Mutating a nanobody against a Bacillaceae RidA family protein

The target is a RidA family protein from Bacillaceae: MEVIKGNLPNLGPLSVAVKKNQMFYTSVIPVYRDGSFETGDFTKQAELAFGNLQILAEDAGGSLRDIVQVTVYLTDIHDTPKMNEVWKEFFQDPYPNRATLGISSLTVPDLKIELVATAIIEQD

The starting nanobody, numbered sequentially along its chain, is: QVQLVESGGGLVQAGGSLRLSCAASGFSSKIIRTAWYRQAPGKEREWVAAINTGDGITKYADSVKGRFTISRDNAKNTVYLQMNSLKPEDTAVYYCYVLSKDVYWGQGTQVTVSA

In silico complex, binder last:
């Protein structure tokens, strides 16, 4: 199993992303390379979270086009329209499979979004 | 040392055109995505357009589709925003955004569209 670090900090007893064979698994939050969190409005947080997903997919030898499924966790489900606008900044048809869920909280206070994603990244 | 150099802003009449440039240098890692954002006085920053380096896919905000074109010159490591049919509502500071191993922002270039 290969650990994919990108440039993101490790914030606990976990790997930010892993790859085994062609399967890529990650969870991403709106965190900067220096470990600070984006705690601004929802759109700023979502843009950073999806940007982090893109960094990790590229570091694994793939791209956002290899993402097959994303589960989107929102601390306020009413942010779904704003999330859809950011989603269109990063993805295009054919879109990844997606679930979008409202949750009570994330581990870090003031964070509004976390993404859990899987990809199939073929070896050359 | 990473540098983003924006140029091409200025004053233009409604219906006119401008071409913005963002020259990127000093990156030790692959540039993954380049985008343009803009912010008018008293308003939130908004996304305008983006281009992915790998697959070349371009995307646009609804407010600029059909009028603006983003493109990349790989040899010069430069991204362009061709802005046609400009409207007073396009008046803003335009910021270059680069995604690589981190997120980088330019200093911004002013675009002013007079009626």
């Amino acid at each position: 199993m290969e650990v994919i670090k990108g440039n993101l900090p490790n914030l606990g007893p976990l790997s930010v992303a892993v790859k085994k064979n062609q399967m890529f698994y990650t969870s991403v939050i709106p965190v900067y390379r220096d470990g600070s969190f984006e705690t601004g409005d929802f759109t700023k947080q979502a843009e950073l979270a999806f940007g982090n997903l893109q960094i990790l997919a590229e570091d694994a030898g793939g791209s956002l086009r290899d993402i097959v499924q994303v589960t989107v966790y929102l601390t306020d489900i009413h942010d779904t329209p704003k999330m859809n606008e950011v989603w269109k900044e990063f993805f295009q048809d054919p879109y990844p499979n997606r679930a979008t869920l409202g949750i009570s909280s994330l581990t870090v206070p003031d964070l509004k979004i976390e993404l859990v994603a899987t990809a199939i990244i073929e070896q050359d | 040392q990473v540098q983003l150099v924006e140029s091409g802003g200025g004053l233009v009449q409604a219906g006119g055109s401008l071409r913005l440039s963002c020259a990127a240098s000093g990156f030790s890692s692959k540039i993954i995505r380049t985008a343009w954002y803009r912010q008018a006085p008293g308003k939130e920053r908004e996304w305008v357009a983006a281009i992915n380096t790998g697959d070349g896919i371009t995307k646009y905000a609804d407010s600029v589709k059909g009028r603006f074109t983003i493109s990349r010159d790989n040899a010069k490591n430069t991204v362009y925003l061709q802005m046609n049919s400009l409207k007073p509502e396009d008046t803003a500071v335009y910021y270059c955004y680069v995604l690589s191993k981190d997120v980088y922002w330019g200093q911004g270039t002013q675009v002013t569209v007079s009626a």

All structures and changes in binding described here are computed predictions, not measurements.

1. R33N+K59T is predicted to lower affinity sharply. In the starting binder, Arg33 of CDR1 lies against target Gln54 and Phe90 and hydrogen-bonds to the Glu89 backbone, while Lys59 of CDR2 bonds to the target backbone at Lys88 and Phe91. The variant has no reliable pose. Its shorter side chains may fail to reach these partners, but neither mutation can be blamed alone. The start remains the working design.

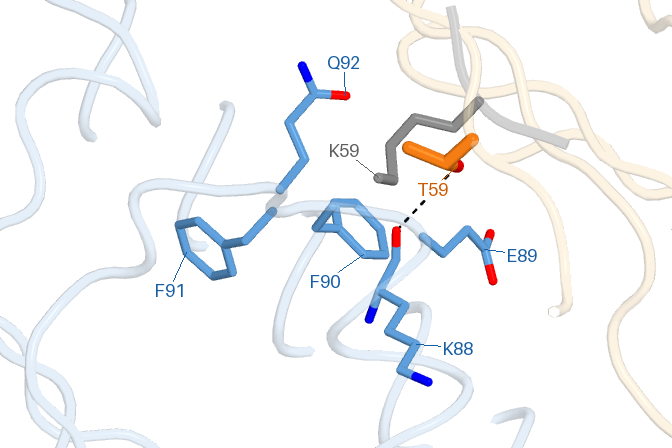
K59T near target Lys88 through Gln92, with the old side chain gray, the new one orange and target residues blue. These views use one predicted model apiece and draw its polar contacts as dashes; only those that persist from model to model count as bonds in the text.

2. The K59Y variant binds far better in the model. Tyrosine gives up the lysine's hydrogen bonds and settles against target Phe90, Phe91 and Gln92, and the backbone of binder Thr58 gains a hydrogen bond to Gln92. A ring seems to suit this partly aromatic stretch better than a flexible, charged chain. K59Y enters the working design.

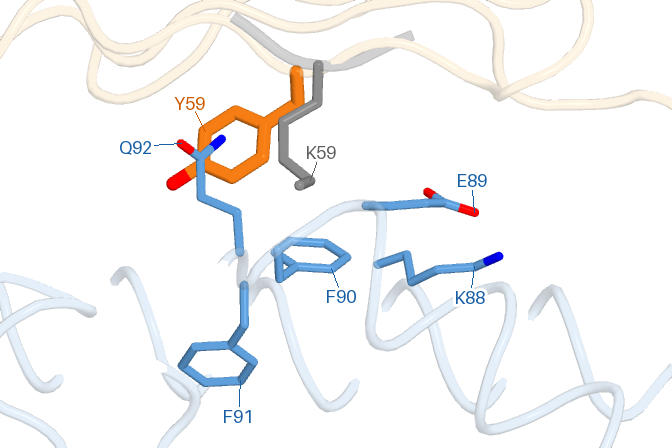
K59Y beside target Lys88, Glu89, Phe90, Phe91 and Gln92.

3. Predicted affinity after T58Y is reduced. The backbone hydrogen bond from this CDR2 position to target Gln92 disappears, and the tyrosine only grazes that residue. Binder Asp55 gains contact with target Arg65, which apparently does not make up the loss. Thr58 stays.

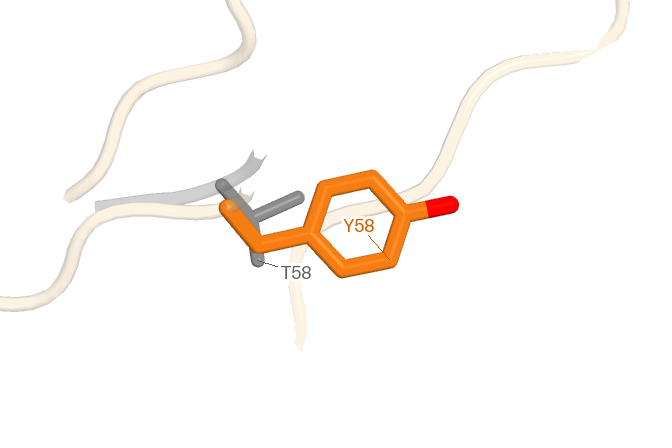
T58Y, with no target residue near enough to draw.

4. D55I is computed to be strongly destabilizing for binding, and the variant cannot be placed with confidence. Asp55 in CDR2 hardly touches target Arg65, so its contacts do not explain so large a drop, although a negative charge near that arginine may matter. Asp55 is retained.

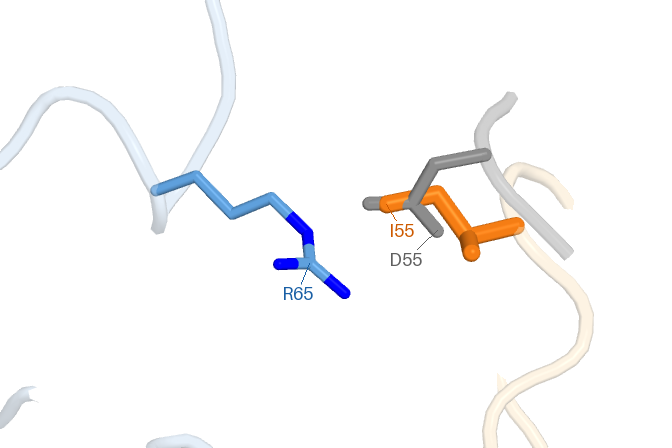
D55I next to target Arg65.

5. Y59W is expected to make the binder far inferior to the working design. Tryptophan still meets target Phe90 and Gln92, and it adds contact with Glu89, including a hydrogen bond to its backbone. However, contact with Phe91 is lost, as is the bond from binder Thr58 to target Gln92. The larger ring may unseat this part of CDR2, and Tyr59 stays.

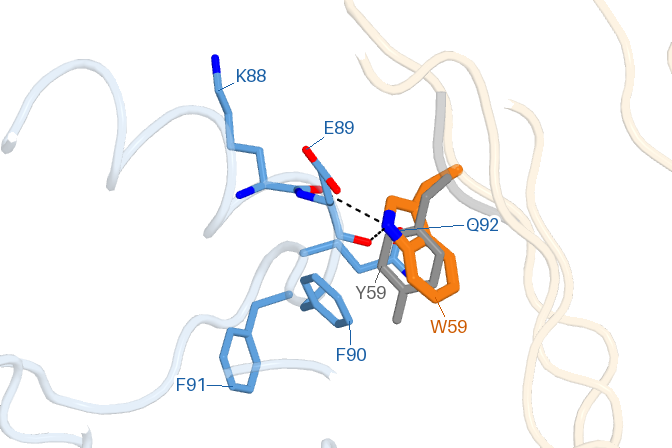
Y59W alongside target Lys88 through Gln92.

6. R33S+L99S greatly weakens predicted binding and leaves no dependable pose. Binder Arg33 spans target Gln54, Glu89 and Phe90, while Leu99 in CDR3 covers Gly51, Gln54 and Ile55 on a target helix. Serine is probably too small for either role, though the trial cannot separate the two effects. Both mutations are dropped.

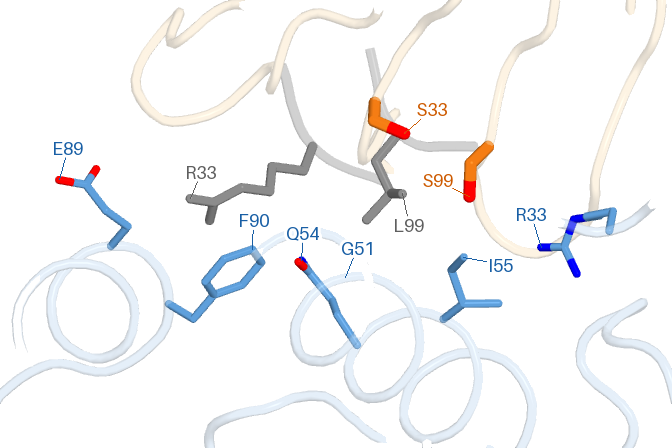
R33S+L99S among target Arg33, Gly51, Gln54, Ile55, Glu89 and Phe90.

7. Per the model, S100N probably does little to affinity. Serine and asparagine at this CDR3 position both merely brush target Ile55, so swapping one polar group for another has little to act on. Ser100 remains.

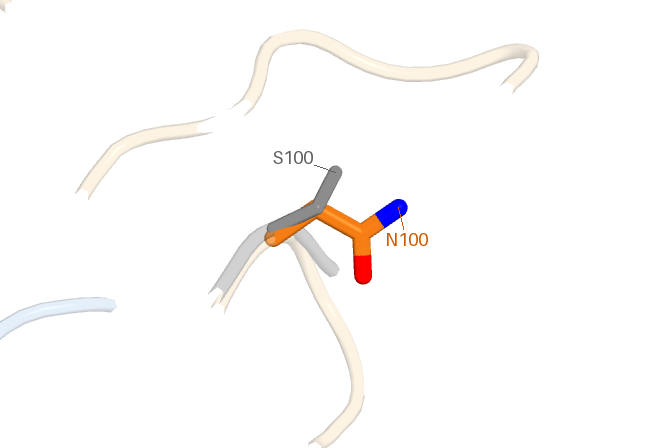
S100N, with no target residue within drawing range.

8. The Y59H variant is predicted to bind worse. Histidine keeps the contacts with target Phe90, Phe91 and Gln92 and bonds to the Glu89 backbone, but binder Thr58 again loses its bond to Gln92. Tryptophan makes the same exchange of hydrogen bonds, which suggests that tyrosine helps partly by positioning the neighboring backbone. Tyr59 is kept.

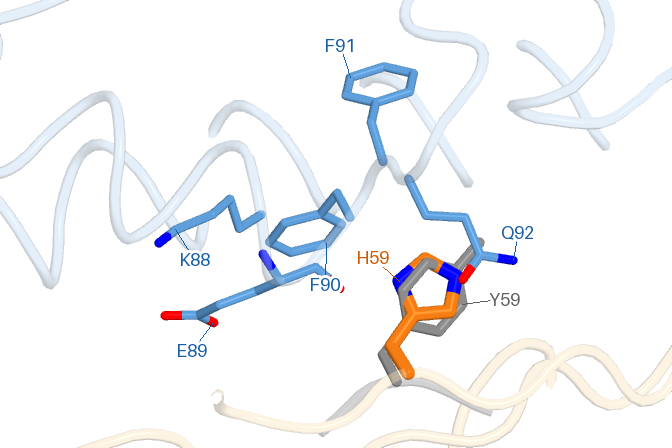
Y59H against target Lys88 through Gln92.

9. Modelled affinity after I32R+N52D is improved. In CDR1, Ile32 rests on target Gln54, Ile55 and Glu58; arginine keeps the latter two and forms salt bridges with Glu58 and Asp59. In CDR2, Asp52 preserves the asparagine's hydrogen bond to target Gln54 and adds a salt bridge to Arg65. Binder Arg33 shifts from resting on Gln54 to hydrogen-bonding with it, and binder Glu44 no longer sits near the like charge of target Asp41. Better charge matching is a plausible cause, with each mutation's share unknown. Both join the working design.

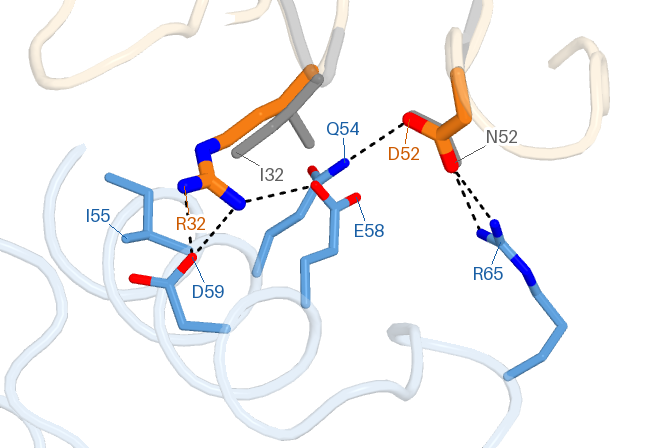
I32R+N52D with target Gln54, Ile55, Glu58, Asp59 and Arg65.

10. D55Y+Y59S is destabilizing for binding in the prediction. In the working design, Asp55 now forms a salt bridge with target Arg65, and Tyr59 hydrogen-bonds to the same residue. Tyr55 lies on target Ser63 instead, while Ser59 gives up the ring's packing and scarcely reaches the target. Binder Tyr37 shifts its contacts, and the links from binder Arg45 to target Glu47 and from binder Asp52 to target Gln54 break. Either mutation could be responsible, and neither is kept.

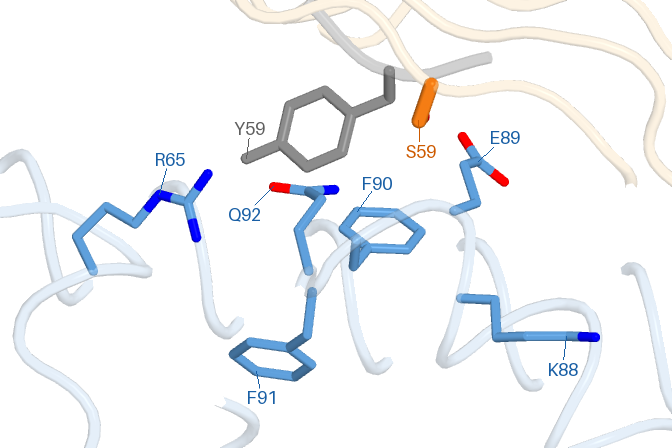
Y59S near target Arg65 and Lys88 through Gln92.

11. L99Y is expected to leave the binder far weaker than the working design, and no trustworthy pose emerges. Leucine fits over target Gly51, beside Gln54 and Ile55. The shallow hollow that a glycine leaves on a helix may be too tight for a long, rigid ring. Leu99 stays.

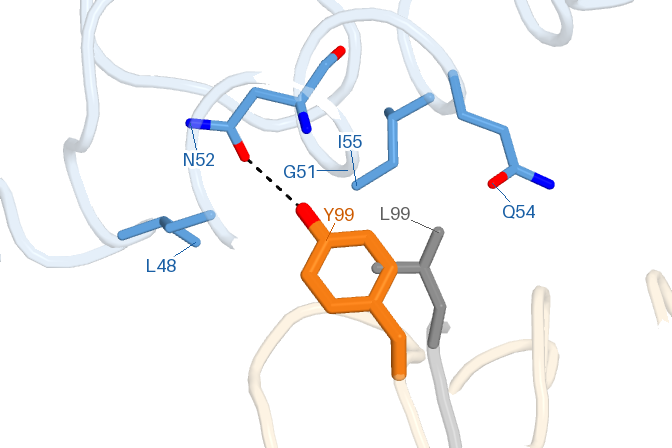
L99Y facing target Leu48, Gly51, Asn52, Gln54 and Ile55.

12. K101L leaves predicted binding about as it is. Either side chain at this CDR3 position touches target Asn7 and Arg33. Leucine removes a positive charge near that arginine without evident benefit, so the repulsion is probably mild. Lys101 remains.

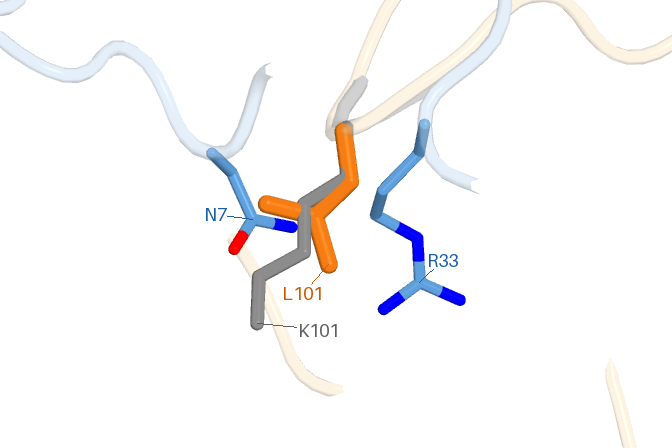
K101L beside target Asn7 and Arg33.

13. According to the model, S100W has little effect on affinity. Like serine, tryptophan only skims target Ile55, although binder Asp102 picks up contact with target Arg33. Tolerance of so much bulk suggests that the side chain points mostly away from the interface. The working design is unchanged.

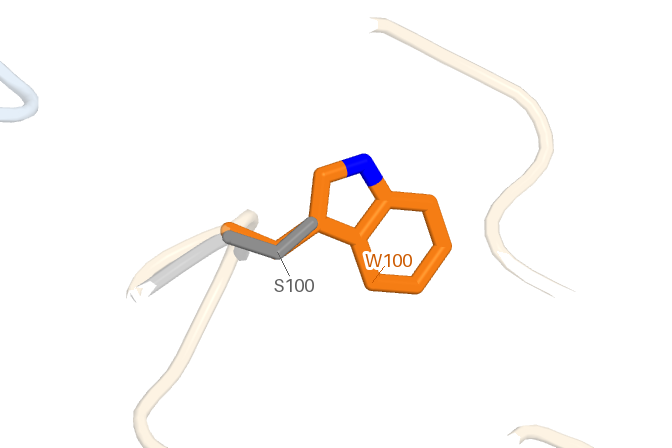
S100W, with no target residue close enough to appear.

14. The V103L variant is computed to bind better. Valine in CDR3 barely reaches target Leu48, whereas the longer leucine sits against it, and this hydrophobic contact is the likely gain. Elsewhere, binder Trp47 meets target Glu85 and bonds to its backbone, the binder's Arg32 backbone bonds to target Gln54, and binder Tyr37 lets go of target Glu47 and Glu89. V103L is carried forward.

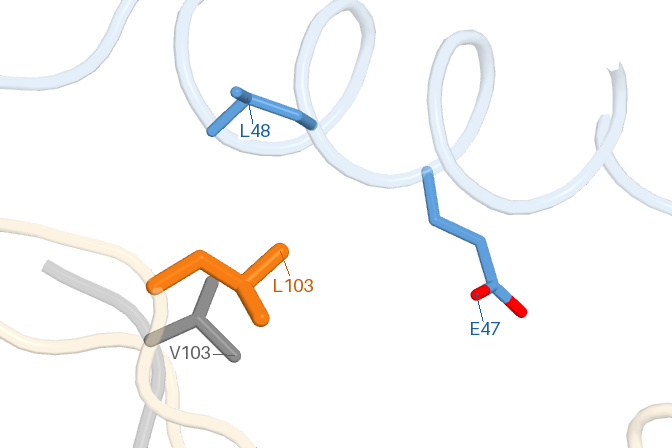
V103L next to target Glu47 and Leu48.

15. Predicted affinity falls after Y59V+Y97M. Valine keeps contact with target Glu89 and Gln92 but loses Phe90 and Phe91. In CDR3, methionine still touches target Glu47 but lacks the contact and hydrogen bond that Tyr97 makes with Glu89. Binder Tyr37 re-engages both glutamates, while binder Arg45 and Trp47 lose target Glu47 and Glu85, respectively. Removing either ring could account for the decline, and both tyrosines stay.

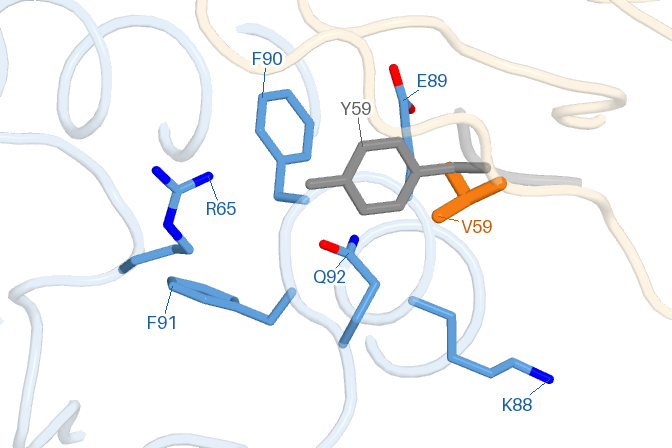
Y59V with target Arg65 and Lys88 through Gln92.

16. R32Q is modelled as severely destabilizing for binding. Glutamine keeps the backbone bond to target Gln54 and hydrogen-bonds to Glu58, but the salt bridges to Glu58 and Asp59 and the packing on Ile55 are gone. Binder Trp105 also loses target Tyr32 and Lys44, and binder Lys101 loses target Arg33, although binder Tyr37 gains contacts. A neutral amide appears to be a poor substitute for arginine at this acidic patch. Arg32 is retained.

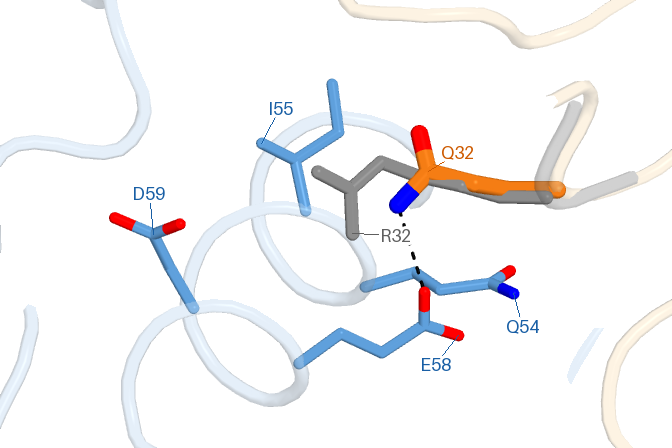
R32Q opposite target Gln54, Ile55, Glu58 and Asp59.

17. Y59W+D102L is predicted to make the binder much worse than the working design, with no credible pose. It replaces the tyrosine lying along target Glu89 through Gln92, and also Asp102 of CDR3, which touches target Tyr32 and Arg33 and bonds to the latter's backbone. Y59W alone is very costly in trial 5, so the effect of D102L remains unknown. Neither is adopted.

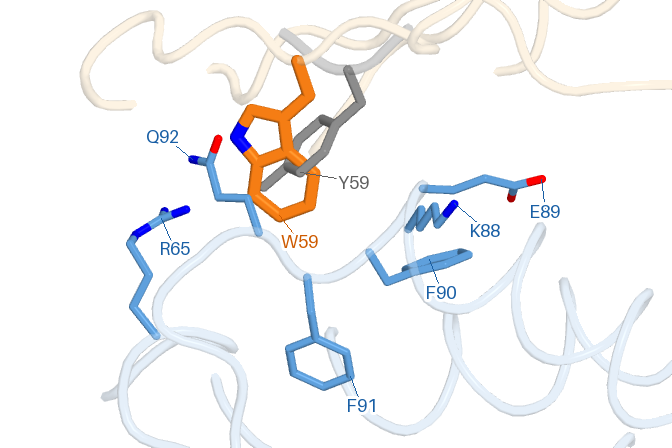
Y59W close to target Arg65 and Lys88 through Gln92.

The best design carries I32R+N52D+K59Y+V103L, has a confidently modelled interface and is predicted to bind far better than the start: QVQLVESGGGLVQAGGSLRLSCAASGFSSKIRRTAWYRQAPGKEREWVAAIDTGDGITYYADSVKGRFTISRDNAKNTVYLQMNSLKPEDTAVYYCYVLSKDLYWGQGTQVTVSA

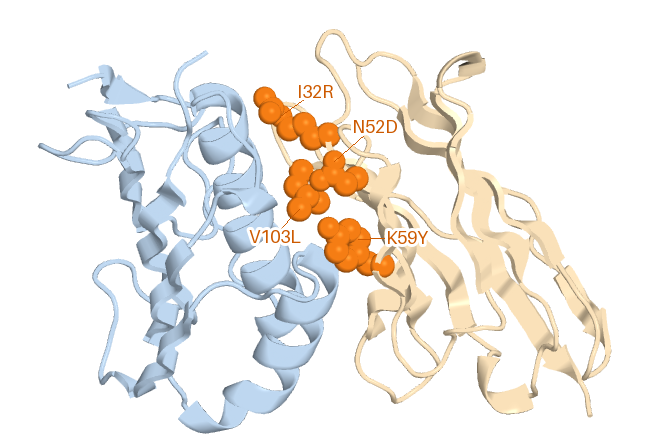
The whole final complex, with the target pale blue, the binder pale orange and side chains that differ from the start as orange spheres.

Against this target, the predictions favor tyrosine at binder position 59, lying along target Glu89 through Gln92, with Thr58 beside it making a backbone bond to Gln92. On the target helix that runs through Leu48, Gly51 and Ile55, they favor leucines at binder positions 99 and 103, plus arginine at 32 to meet the acidic Glu58 and Asp59. Aspartate at binder position 55 suits target Arg65. Binder Arg33, Asp52, Tyr97 and Asp102 supply hydrogen bonds that look worth keeping, though each is changed only alongside another mutation, and Asp52 ends up near the like charge of target Glu58 without its earlier salt bridge.

Binder positions 100 and 101 tolerate the mutations tried but offer no predicted gain. The predictions argue against tryptophan or histidine at 59, tyrosine at 58 or 99, and removing the charge at 32 or 55.